The site on sarcosine oxidase subunit gamma from Alphaproteobacteria poses a problem of mixed chemistry. A small nonpolar patch on a helix lies among acidic side chains, threonines and exposed loop backbone, so a binder has to cover the patch while compensating the polar groups it shields from water. The binder here is a nanobody.

Target sequence: MDAPASAGDWRYTAQGGRSEATFWGQGERPMMRLRCPADRRGVILSLPESGLPRPLVTIRTETTTRTLAMQPAGGEMILALGTEDALLDAMALSKGRFAVETQGLPPLIVPSWAEISRVIEDCR

Starting nanobody: EVQLVESGGGLVQPGRSLTLSCAASGFTISNNLMGWYRQAPGKQRELVAAIGPDYARYADSVKGRFTISRDNAKNSIYLQMNSLRPEDTALYYCAAVILSKNRLYWGQGTQVTVSS

Modelled complex:
Amino acid sequence: MDAPASAGDWRYTAQGGRSEATFWGQGERPMMRLRCPADRRGVILSLPESGLPRPLVTIRTETTTRTLAMQPAGGEMILALGTEDALLDAMALSKGRFAVETQGLPPLIVPSWAEISRVIEDCR
Amino acid sequence: EVQLVESGGGLVQPGRSLTLSCAASGFTISNNLMGWYRQAPGKQRELVAAIGPDYARYADSVKGRFTISRDNAKNSIYLQMNSLRPEDTALYYCAAVILSKNRLYWGQGTQVTVSS
Repeated sequence: MDAPASAGDWRYTAQGGRSEATFWGQGERPMMRLRCPADRRGVILSLPESGLPRPLVTIRTETTTRTLAMQPAGGEMILALGTEDALLDAMALSKGRFAVETQGLPPLIVPSWAEISRVIEDCR
Repeated sequence: EVQLVESGGGLVQPGRSLTLSCAASGFTISNNLMGWYRQAPGKQRELVAAIGPDYARYADSVKGRFTISRDNAKNSIYLQMNSLRPEDTALYYCAAVILSKNRLYWGQGTQVTVSS
């Protein structure tokens, strides 16, 4: 996990009992989102469409590596994690960044900023 | 069974120091992510500090003032809080991310109140 973090910033928004953190890349391109829906049933991870119907995403932190299937929804690819899933905490409590490697997309190295932890805690 | 027991909270004046302790049982802390969170009245719970296998990280609001540490022999983590401010007033929780169980566990919390 030696690659430098991808250029961009996390931004947090909350409205109507919903919250999200979006990692905005260059040109104001949304590269990744974590969302807490109003019903708090799970944390939803969103990535740009990959061109594949069910791409695999691998999330790598210094403590765990998980590979999960995503599904298309509304022009992006999504997956849901239970609100107490340890992967959420592995991302939020990472050394300073983690990798998101999605089939059909360039690898993304995101910083683990406070916005991630905030959205997770909104759902708990 | 997994238990986390916090201690060391109290009432202190601004600028003073306090050490929080969290004793763990039912699992070994050395292989797991551990952290301190806090919740002030009417606010969301927030991360204060976390300790992994070979690193520690801190919320920006506490960097340089708080230090998280681990004692594997005592199966405990600590939070050294220096230069305390009124905005540090909160209920402080110990948390364990137990990867083998894919679950997060919480202690009951210890109150820290910083007031003159």

Both chains are numbered sequentially, without an antibody numbering scheme. All structures and effects on binding are computed, and none has been tested by experiment.

At the start, the nanobody's Leu33, Leu47, Ala50 and Val97 cover the target helix from Ala86 to Leu93. Tyr55 and Arg57 in CDR2 reach the target backbone at the end of that helix, while framework Arg45 forms a salt bridge with target Glu121. Each mutant is made from the best design so far, called the reference, and compared with it. All mutations are in the nanobody.

Isoleucine in place of Leu104, in CDR3, ranks far worse. Leucine rests against target Asp89, whereas the mutant cannot be placed on the target with confidence. Isoleucine branches closer to the backbone, but the contacts do not explain why so modest a change costs so much.

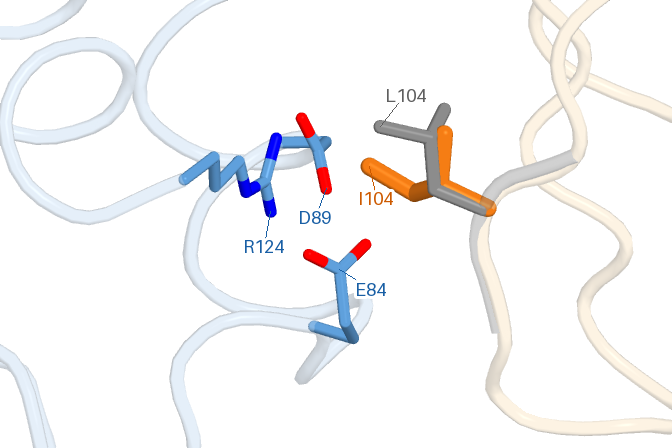
Isoleucine in place of Leu104, overlaid on the earlier pose near target Glu84, Asp89 and Arg124, with the old side chain gray, the new one orange and target residues blue. Dashes in these pictures mark polar contacts in a single prediction; some don't hold up in repeat predictions, and the text doesn't count them.

Phenylalanine in place of Asp54 in CDR2, with tryptophan in place of Arg103 in CDR3, has a strongly negative predicted effect. Asp54 only grazes target Lys95, as Arg103 does target Glu84 and Ala86. Trading these peripheral charges for aromatic rings leaves no reliable complex, and either mutation could be responsible.

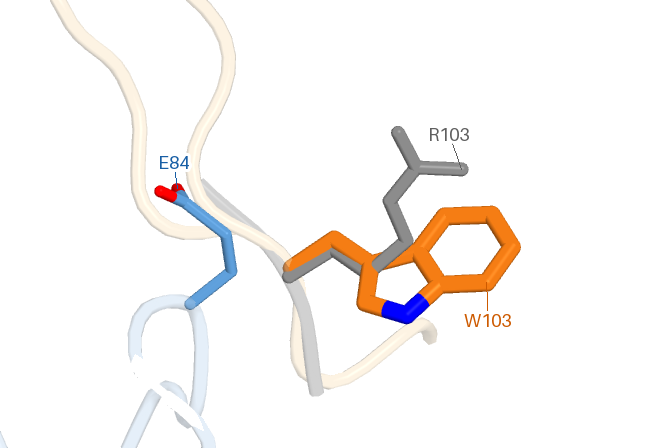
Tryptophan in place of Arg103, overlaid on the earlier pose beside target Glu84.

With aspartate in place of Ile98 and glutamate in place of Leu99, both in CDR3, the modelled interaction gets much stronger. Leu99 simply lay against target Thr63, while Glu99 hydrogen-bonds to both Thr63 and Thr64, as suits a carboxylate facing threonines. The nanobody's Leu33 also gains contact with target Leu93, and its Tyr37 bonds to target Asp89. Position 98 has no consistent contact before or after, so Glu99 is the likelier contributor, though the two are not separated. Both mutations enter the reference.

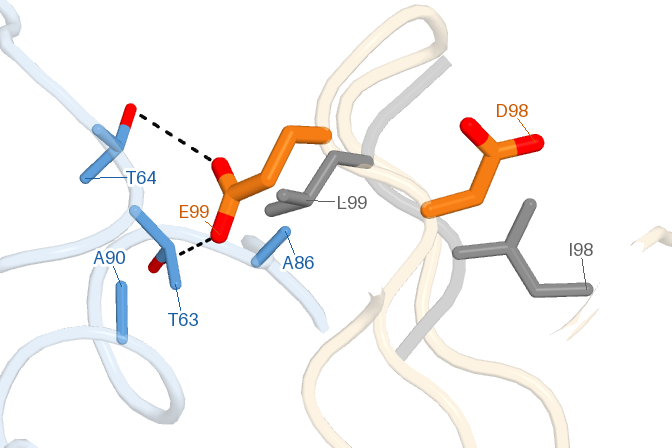
Aspartate in place of Ile98 and glutamate in place of Leu99, with target Thr63, Thr64, Ala86 and Ala90.

Tryptophan in place of Gly35, in CDR1, is predicted to weaken binding greatly. The glycine lies just within reach of target Leu93, and the mutant has no dependable docking position. There is probably no room for an indole between the nanobody and the helix.

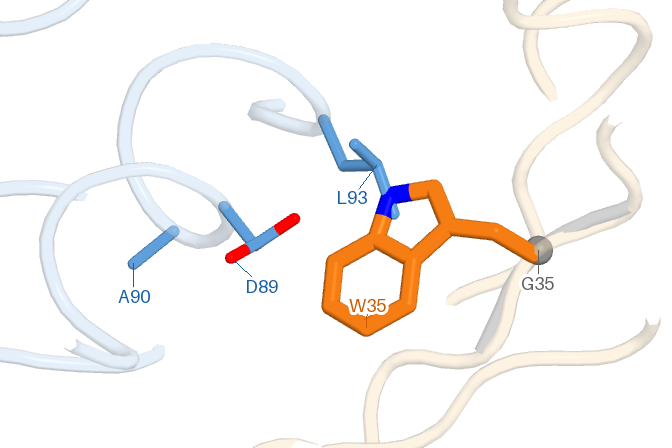
Tryptophan in place of Gly35, overlaid on the earlier pose with target Asp89, Ala90 and Leu93.

Isoleucine in place of Leu104, now alongside Asp98 and Glu99, is superior by the score and is carried forward. It keeps the contact with target Asp89 and adds one with Glu84, although the nanobody's Tyr37 loses its bond to Asp89. The same mutation ranked far worse in the starting design, so its value depends on context, perhaps on how the altered CDR3 sits.

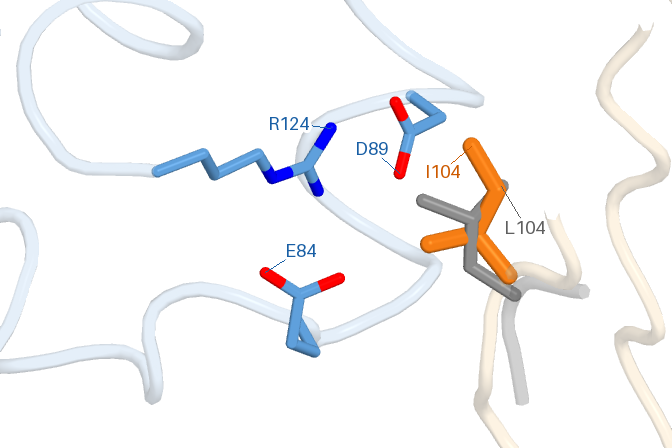
Isoleucine in place of Leu104, with target Glu84, Asp89 and Arg124.

The mutant with isoleucine in place of Ala50, in CDR2, ranks much worse. The alanine methyl fits against target Leu93 and Trp113. No convincing complex emerges with the larger, branched side chain, which suggests that this space is already full.

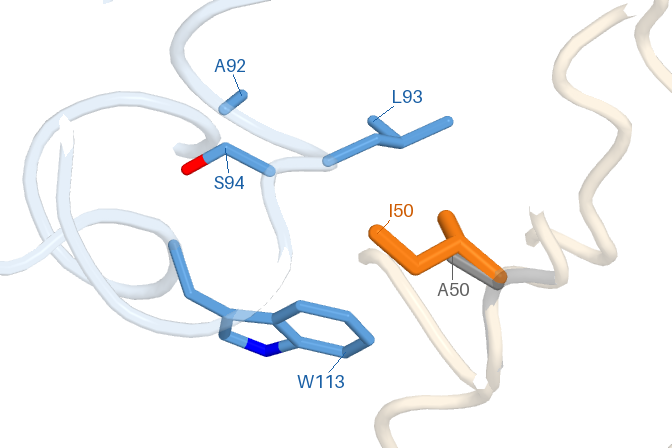
Isoleucine in place of Ala50, overlaid on the earlier pose near target Leu93 and Trp113.

For glycine in place of Tyr55, the predicted effect is large and negative. Tyrosine lies against target Glu62, Ser94 and Lys95 and hydrogen-bonds to the backbone of Leu93 and Lys95, while glycine keeps only glancing contacts. The nanobody's Asp54 gains a backbone hydrogen bond with target Glu62, but their negative charges come close, and Glu99 loses its bond to target Thr64. The ring appears to supply packing that its neighbours cannot replace.

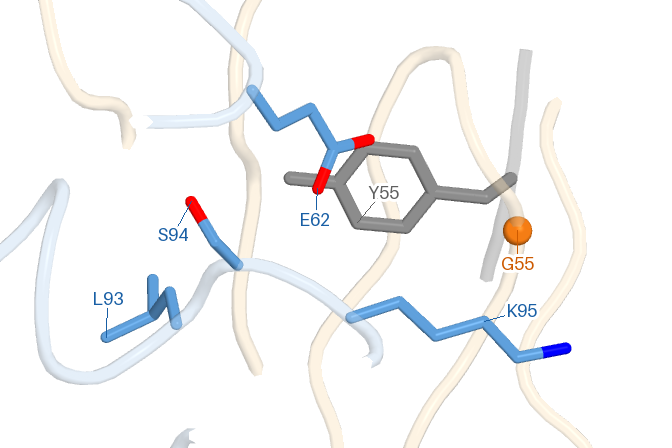
Glycine in place of Tyr55, with target Glu62, Leu93, Ser94 and Lys95.

Phenylalanine in place of Arg57 is far inferior by the score. Arginine hydrogen-bonds to target Ser112 and the backbone of Ser94 and Lys95, and it lies against Lys95 and Trp113. A phenyl ring cannot donate such bonds, a plausible reason why the mutant finds no credible placement.

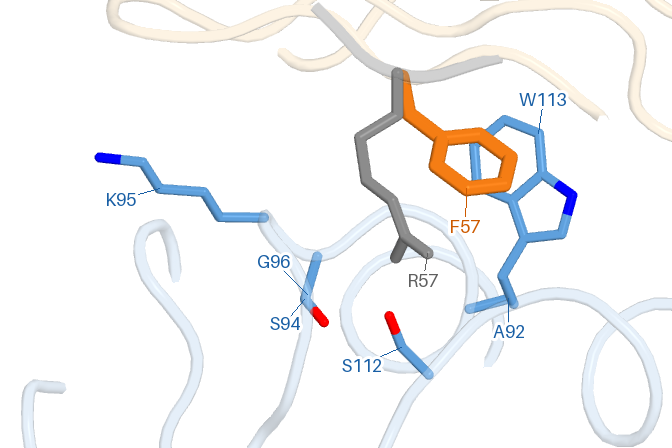
Phenylalanine in place of Arg57, overlaid on the earlier pose near target Ser94, Lys95, Ser112 and Trp113.

Combining glutamine in place of Leu33, in CDR1, with serine in place of Arg57 makes the modelled interaction much weaker. Leu33 covers target Thr63, Ala90 and Leu93, a largely nonpolar surface that may suit glutamine poorly, and serine is probably too short to reach arginine's partners. The complex is too uncertain to distinguish these explanations.

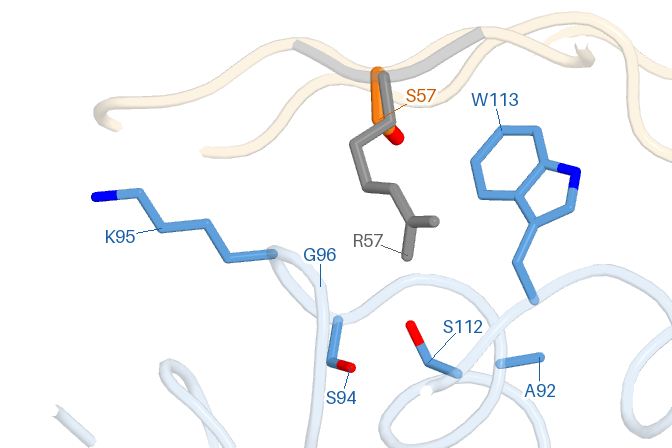
Serine in place of Arg57, overlaid on the earlier pose near target Ser94, Lys95 and Ser112.

Tryptophan in place of Tyr55, together with lysine in place of Ile104, ranks far worse. Tryptophan covers much the same surface and bonds to target Glu62, but tyrosine's bonds to the target backbone disappear, as does the contact of nanobody Pro53 with target Thr63. Lysine forms a salt bridge with target Asp89, yet leaves Glu84 and approaches the positive Arg124. The losses at either position could outweigh the new bonds.

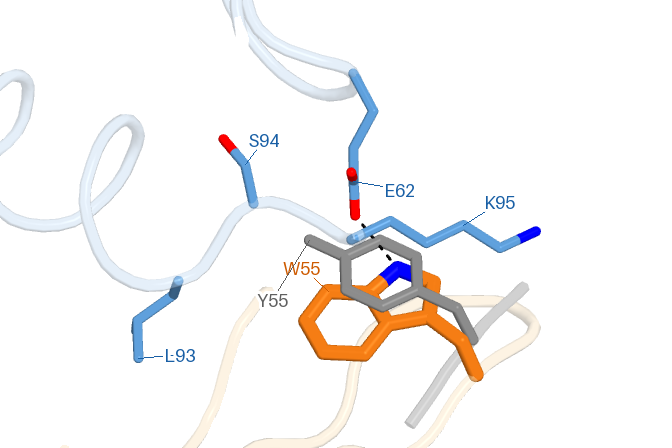
Tryptophan in place of Tyr55, with target Glu62, Leu93, Ser94 and Lys95.

Phenylalanine in place of Tyr55 and leucine in place of Ile104 are together predicted to weaken binding. Without its hydroxyl, the ring still meets target Ser94 and Lys95 but loses Glu62 and the backbone bonds. Leucine gives up target Glu84, while nanobody Asp54 gains a salt bridge with target Lys95. Because the leucine undoes an earlier gain, the decline cannot be assigned to the hydroxyl alone.

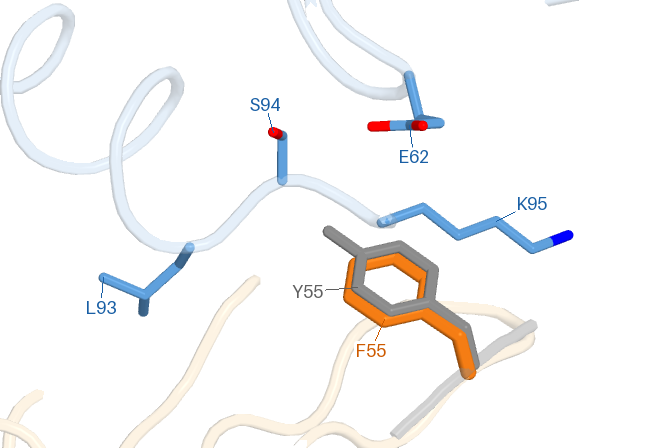
Phenylalanine in place of Tyr55, with target Glu62, Leu93, Ser94 and Lys95.

With valine in place of Tyr55 and tyrosine in place of Arg103, the predicted effect is sharply negative. No trustworthy arrangement of the chains results. Valine lacks the reach and hydroxyl that Tyr55 brings to the target loop around Ser94, whereas Arg103 has only marginal contacts. That points toward position 55 without isolating it.

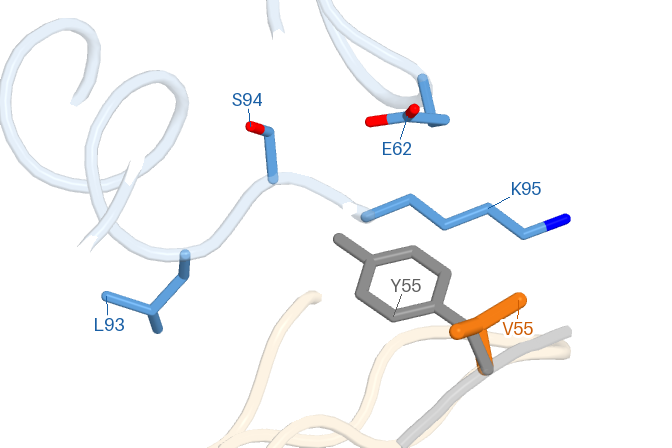
Valine in place of Tyr55, overlaid on the earlier pose with target Glu62, Leu93, Ser94 and Lys95.

A mutant carrying tyrosine in place of Arg57 and aspartate in place of Glu99 is much inferior by the score. Its position on the target is unresolved. Tyrosine is unlikely to reproduce arginine's hydrogen bonds, and aspartate, though still acidic, may fall short of target Thr64.

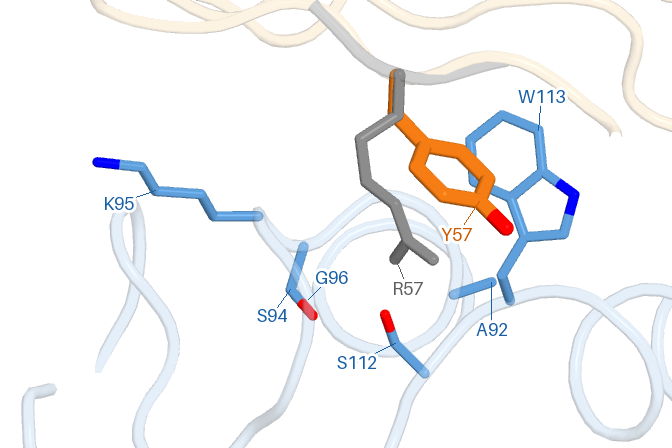
Tyrosine in place of Arg57, overlaid on the earlier pose near target Ser94, Lys95 and Ser112.

Glutamine in place of Tyr58 in CDR2, paired with arginine in place of Ile104, ranks worse. Position 58 only brushes target Trp113 with either side chain. Arginine forms salt bridges with target Glu84 and Asp89 but also presses against Arg124, and nanobody Asn102 loses its bonds to target Arg66 and Asp85. As with lysine here, the nearby positive charge may offset the attraction to the acids.

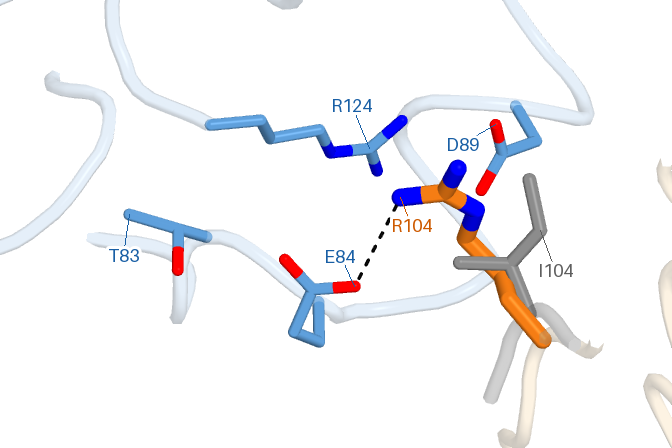
Arginine in place of Ile104, with target Thr83, Glu84, Asp89 and Arg124.

Methionine in place of Leu33 plus lysine in place of Glu99 is predicted to weaken binding severely. The mutant cannot be docked with any certainty. Methionine puts a more flexible chain over target Ala90 and Leu93, while lysine turns the acceptor facing target Thr64 into a positively charged donor. Either could unsettle the interface.

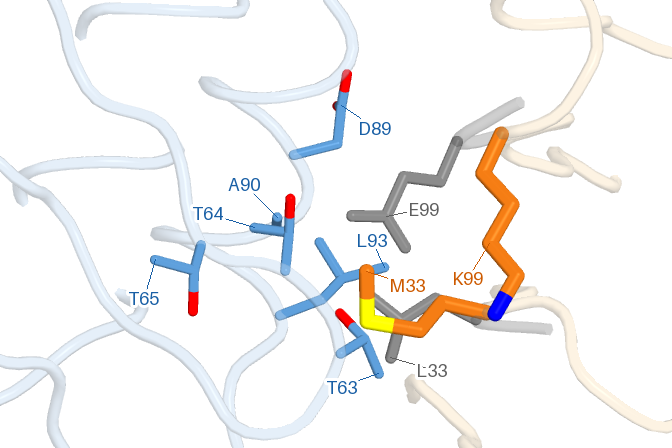
Methionine in place of Leu33 and lysine in place of Glu99, overlaid on the earlier pose near target Thr63, Thr64, Ala90 and Leu93.

With valine in place of Ala50 and asparagine in place of Pro53, both in CDR2, the modelled interaction gets far weaker. No well-defined complex remains. Valine may crowd target Leu93 and Trp113, while replacing proline changes the residue lying against target Thr63 and may loosen CDR2.

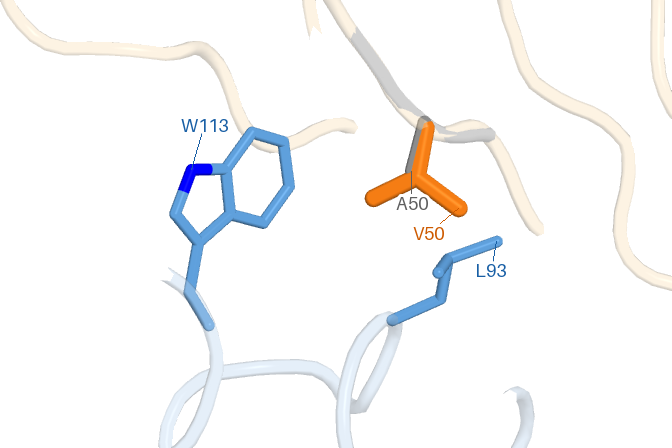
Valine in place of Ala50, overlaid on the earlier pose with target Leu93 and Trp113.

Tryptophan in place of Ala50 has a strongly negative predicted effect. An indole would have to fit where a methyl meets target Leu93 and Trp113, and no reliable fit is found. This agrees with the isoleucine and valine mutants in suggesting a tight size limit.

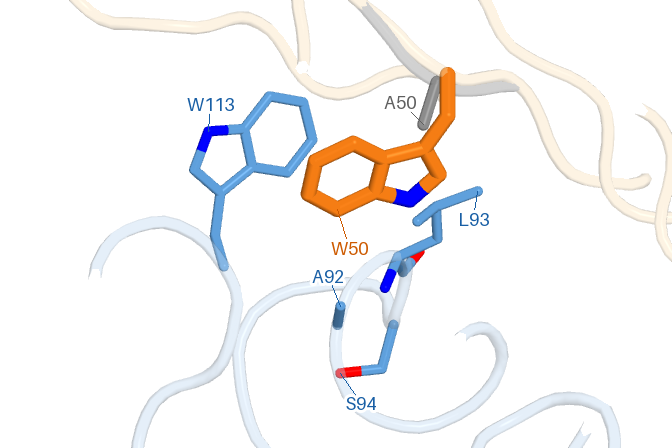
Tryptophan in place of Ala50, overlaid on the earlier pose with target Ala92, Leu93, Ser94 and Trp113.

Lysine in place of Arg57, with lysine in place of Asn102 in CDR3, has a positive predicted effect, and both join the reference. Lys57 lies against target Leu93 and hydrogen-bonds to the backbone of Ala92, Ser94 and Ser112 and to the Ser112 side chain, preserving arginine's role as a donor. Lys102 has a backbone bond to target Ala86, but loses asparagine's bonds to Arg66 and Asp85 and sits near the like charge of Arg66.

Elsewhere in this mutant, Arg103 settles against target Glu84, Ile104 gains a backbone bond to the same residue, and Trp106 meets target Arg124. The nanobody's Leu47 and Ala50 lose contact with target Trp113, and Leu47 also leaves target Ser117. The gain may come from this broader adjustment, and neither lysine can be credited alone.

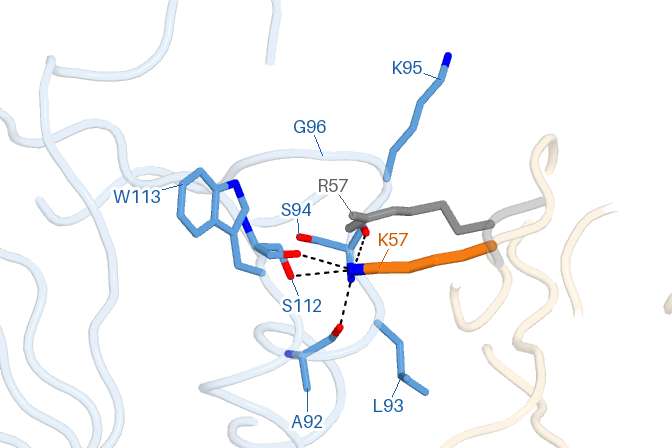
Lysine in place of Arg57, with target Ala92, Leu93, Ser94 and Ser112.

Isoleucine in place of Leu33, combined with arginine in place of Tyr55, ranks far worse. The chains no longer adopt a clear arrangement. Different branching may spoil the fit over target Thr63, Ala90 and Leu93, and arginine may be a poor substitute for a ring lying against the positive target Lys95.

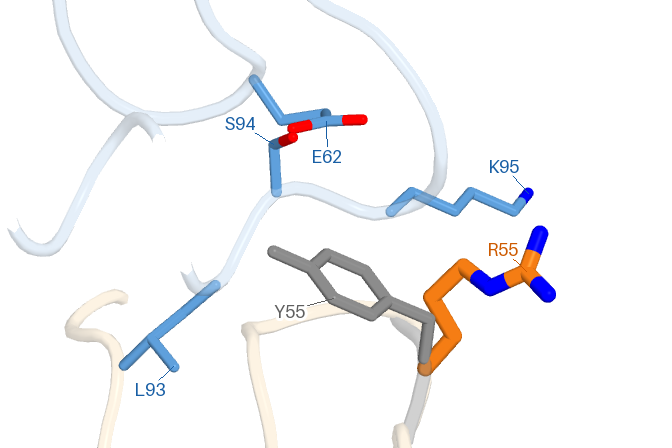
Arginine in place of Tyr55, overlaid on the earlier pose with target Glu62, Leu93, Ser94 and Lys95.

The best design overall differs from the start by carrying Lys57, Asp98, Glu99, Lys102 and Ile104. It ranks far better than the starting nanobody, and its interface is predicted with confidence.

Final nanobody: EVQLVESGGGLVQPGRSLTLSCAASGFTISNNLMGWYRQAPGKQRELVAAIGPDYAKYADSVKGRFTISRDNAKNSIYLQMNSLRPEDTALYYCAAVDESKKRIYWGQGTQVTVSS

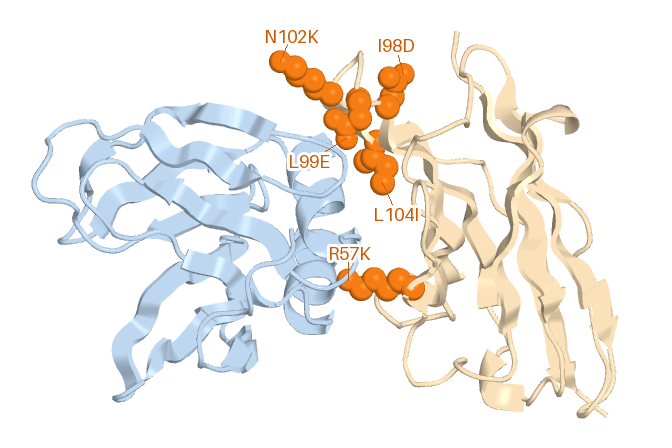
The whole final complex, with the target pale blue, the nanobody pale orange and the side chains that differ from the start as orange spheres.

The predictions favor a binder that covers target Ala90 and Leu93 with a close-fitting nonpolar surface, formed here by Leu33, Leu47 and Ala50. Binder positions 35 and 50 are best kept small. Leucine is the safest choice at 33, although its replacements were only tried in pairs. Beside this core, the models prefer tyrosine at 55, which offers both a ring and a bond to the target backbone, and a long, positive donor at 57, either lysine or arginine, facing target Ser94 and Ser112.

In CDR3, they favor Asp98 with Glu99, the latter facing target Thr64, and isoleucine at 104 once that acidic pair is present. Lys102 is supported only in company with Lys57. The framework adds Tyr37 and Arg45 at target Glu121, Gln44 at target Arg118 and Asp122, and Trp106 at target Glu84 and Arg124, though none of these was varied. The predictions argue against bulk over the helix, loss of the ring at binder position 55, and aromatic residues at 57. More tentatively, they discourage a positive charge at 104, where the target's acidic side chains have Arg124 as a neighbour.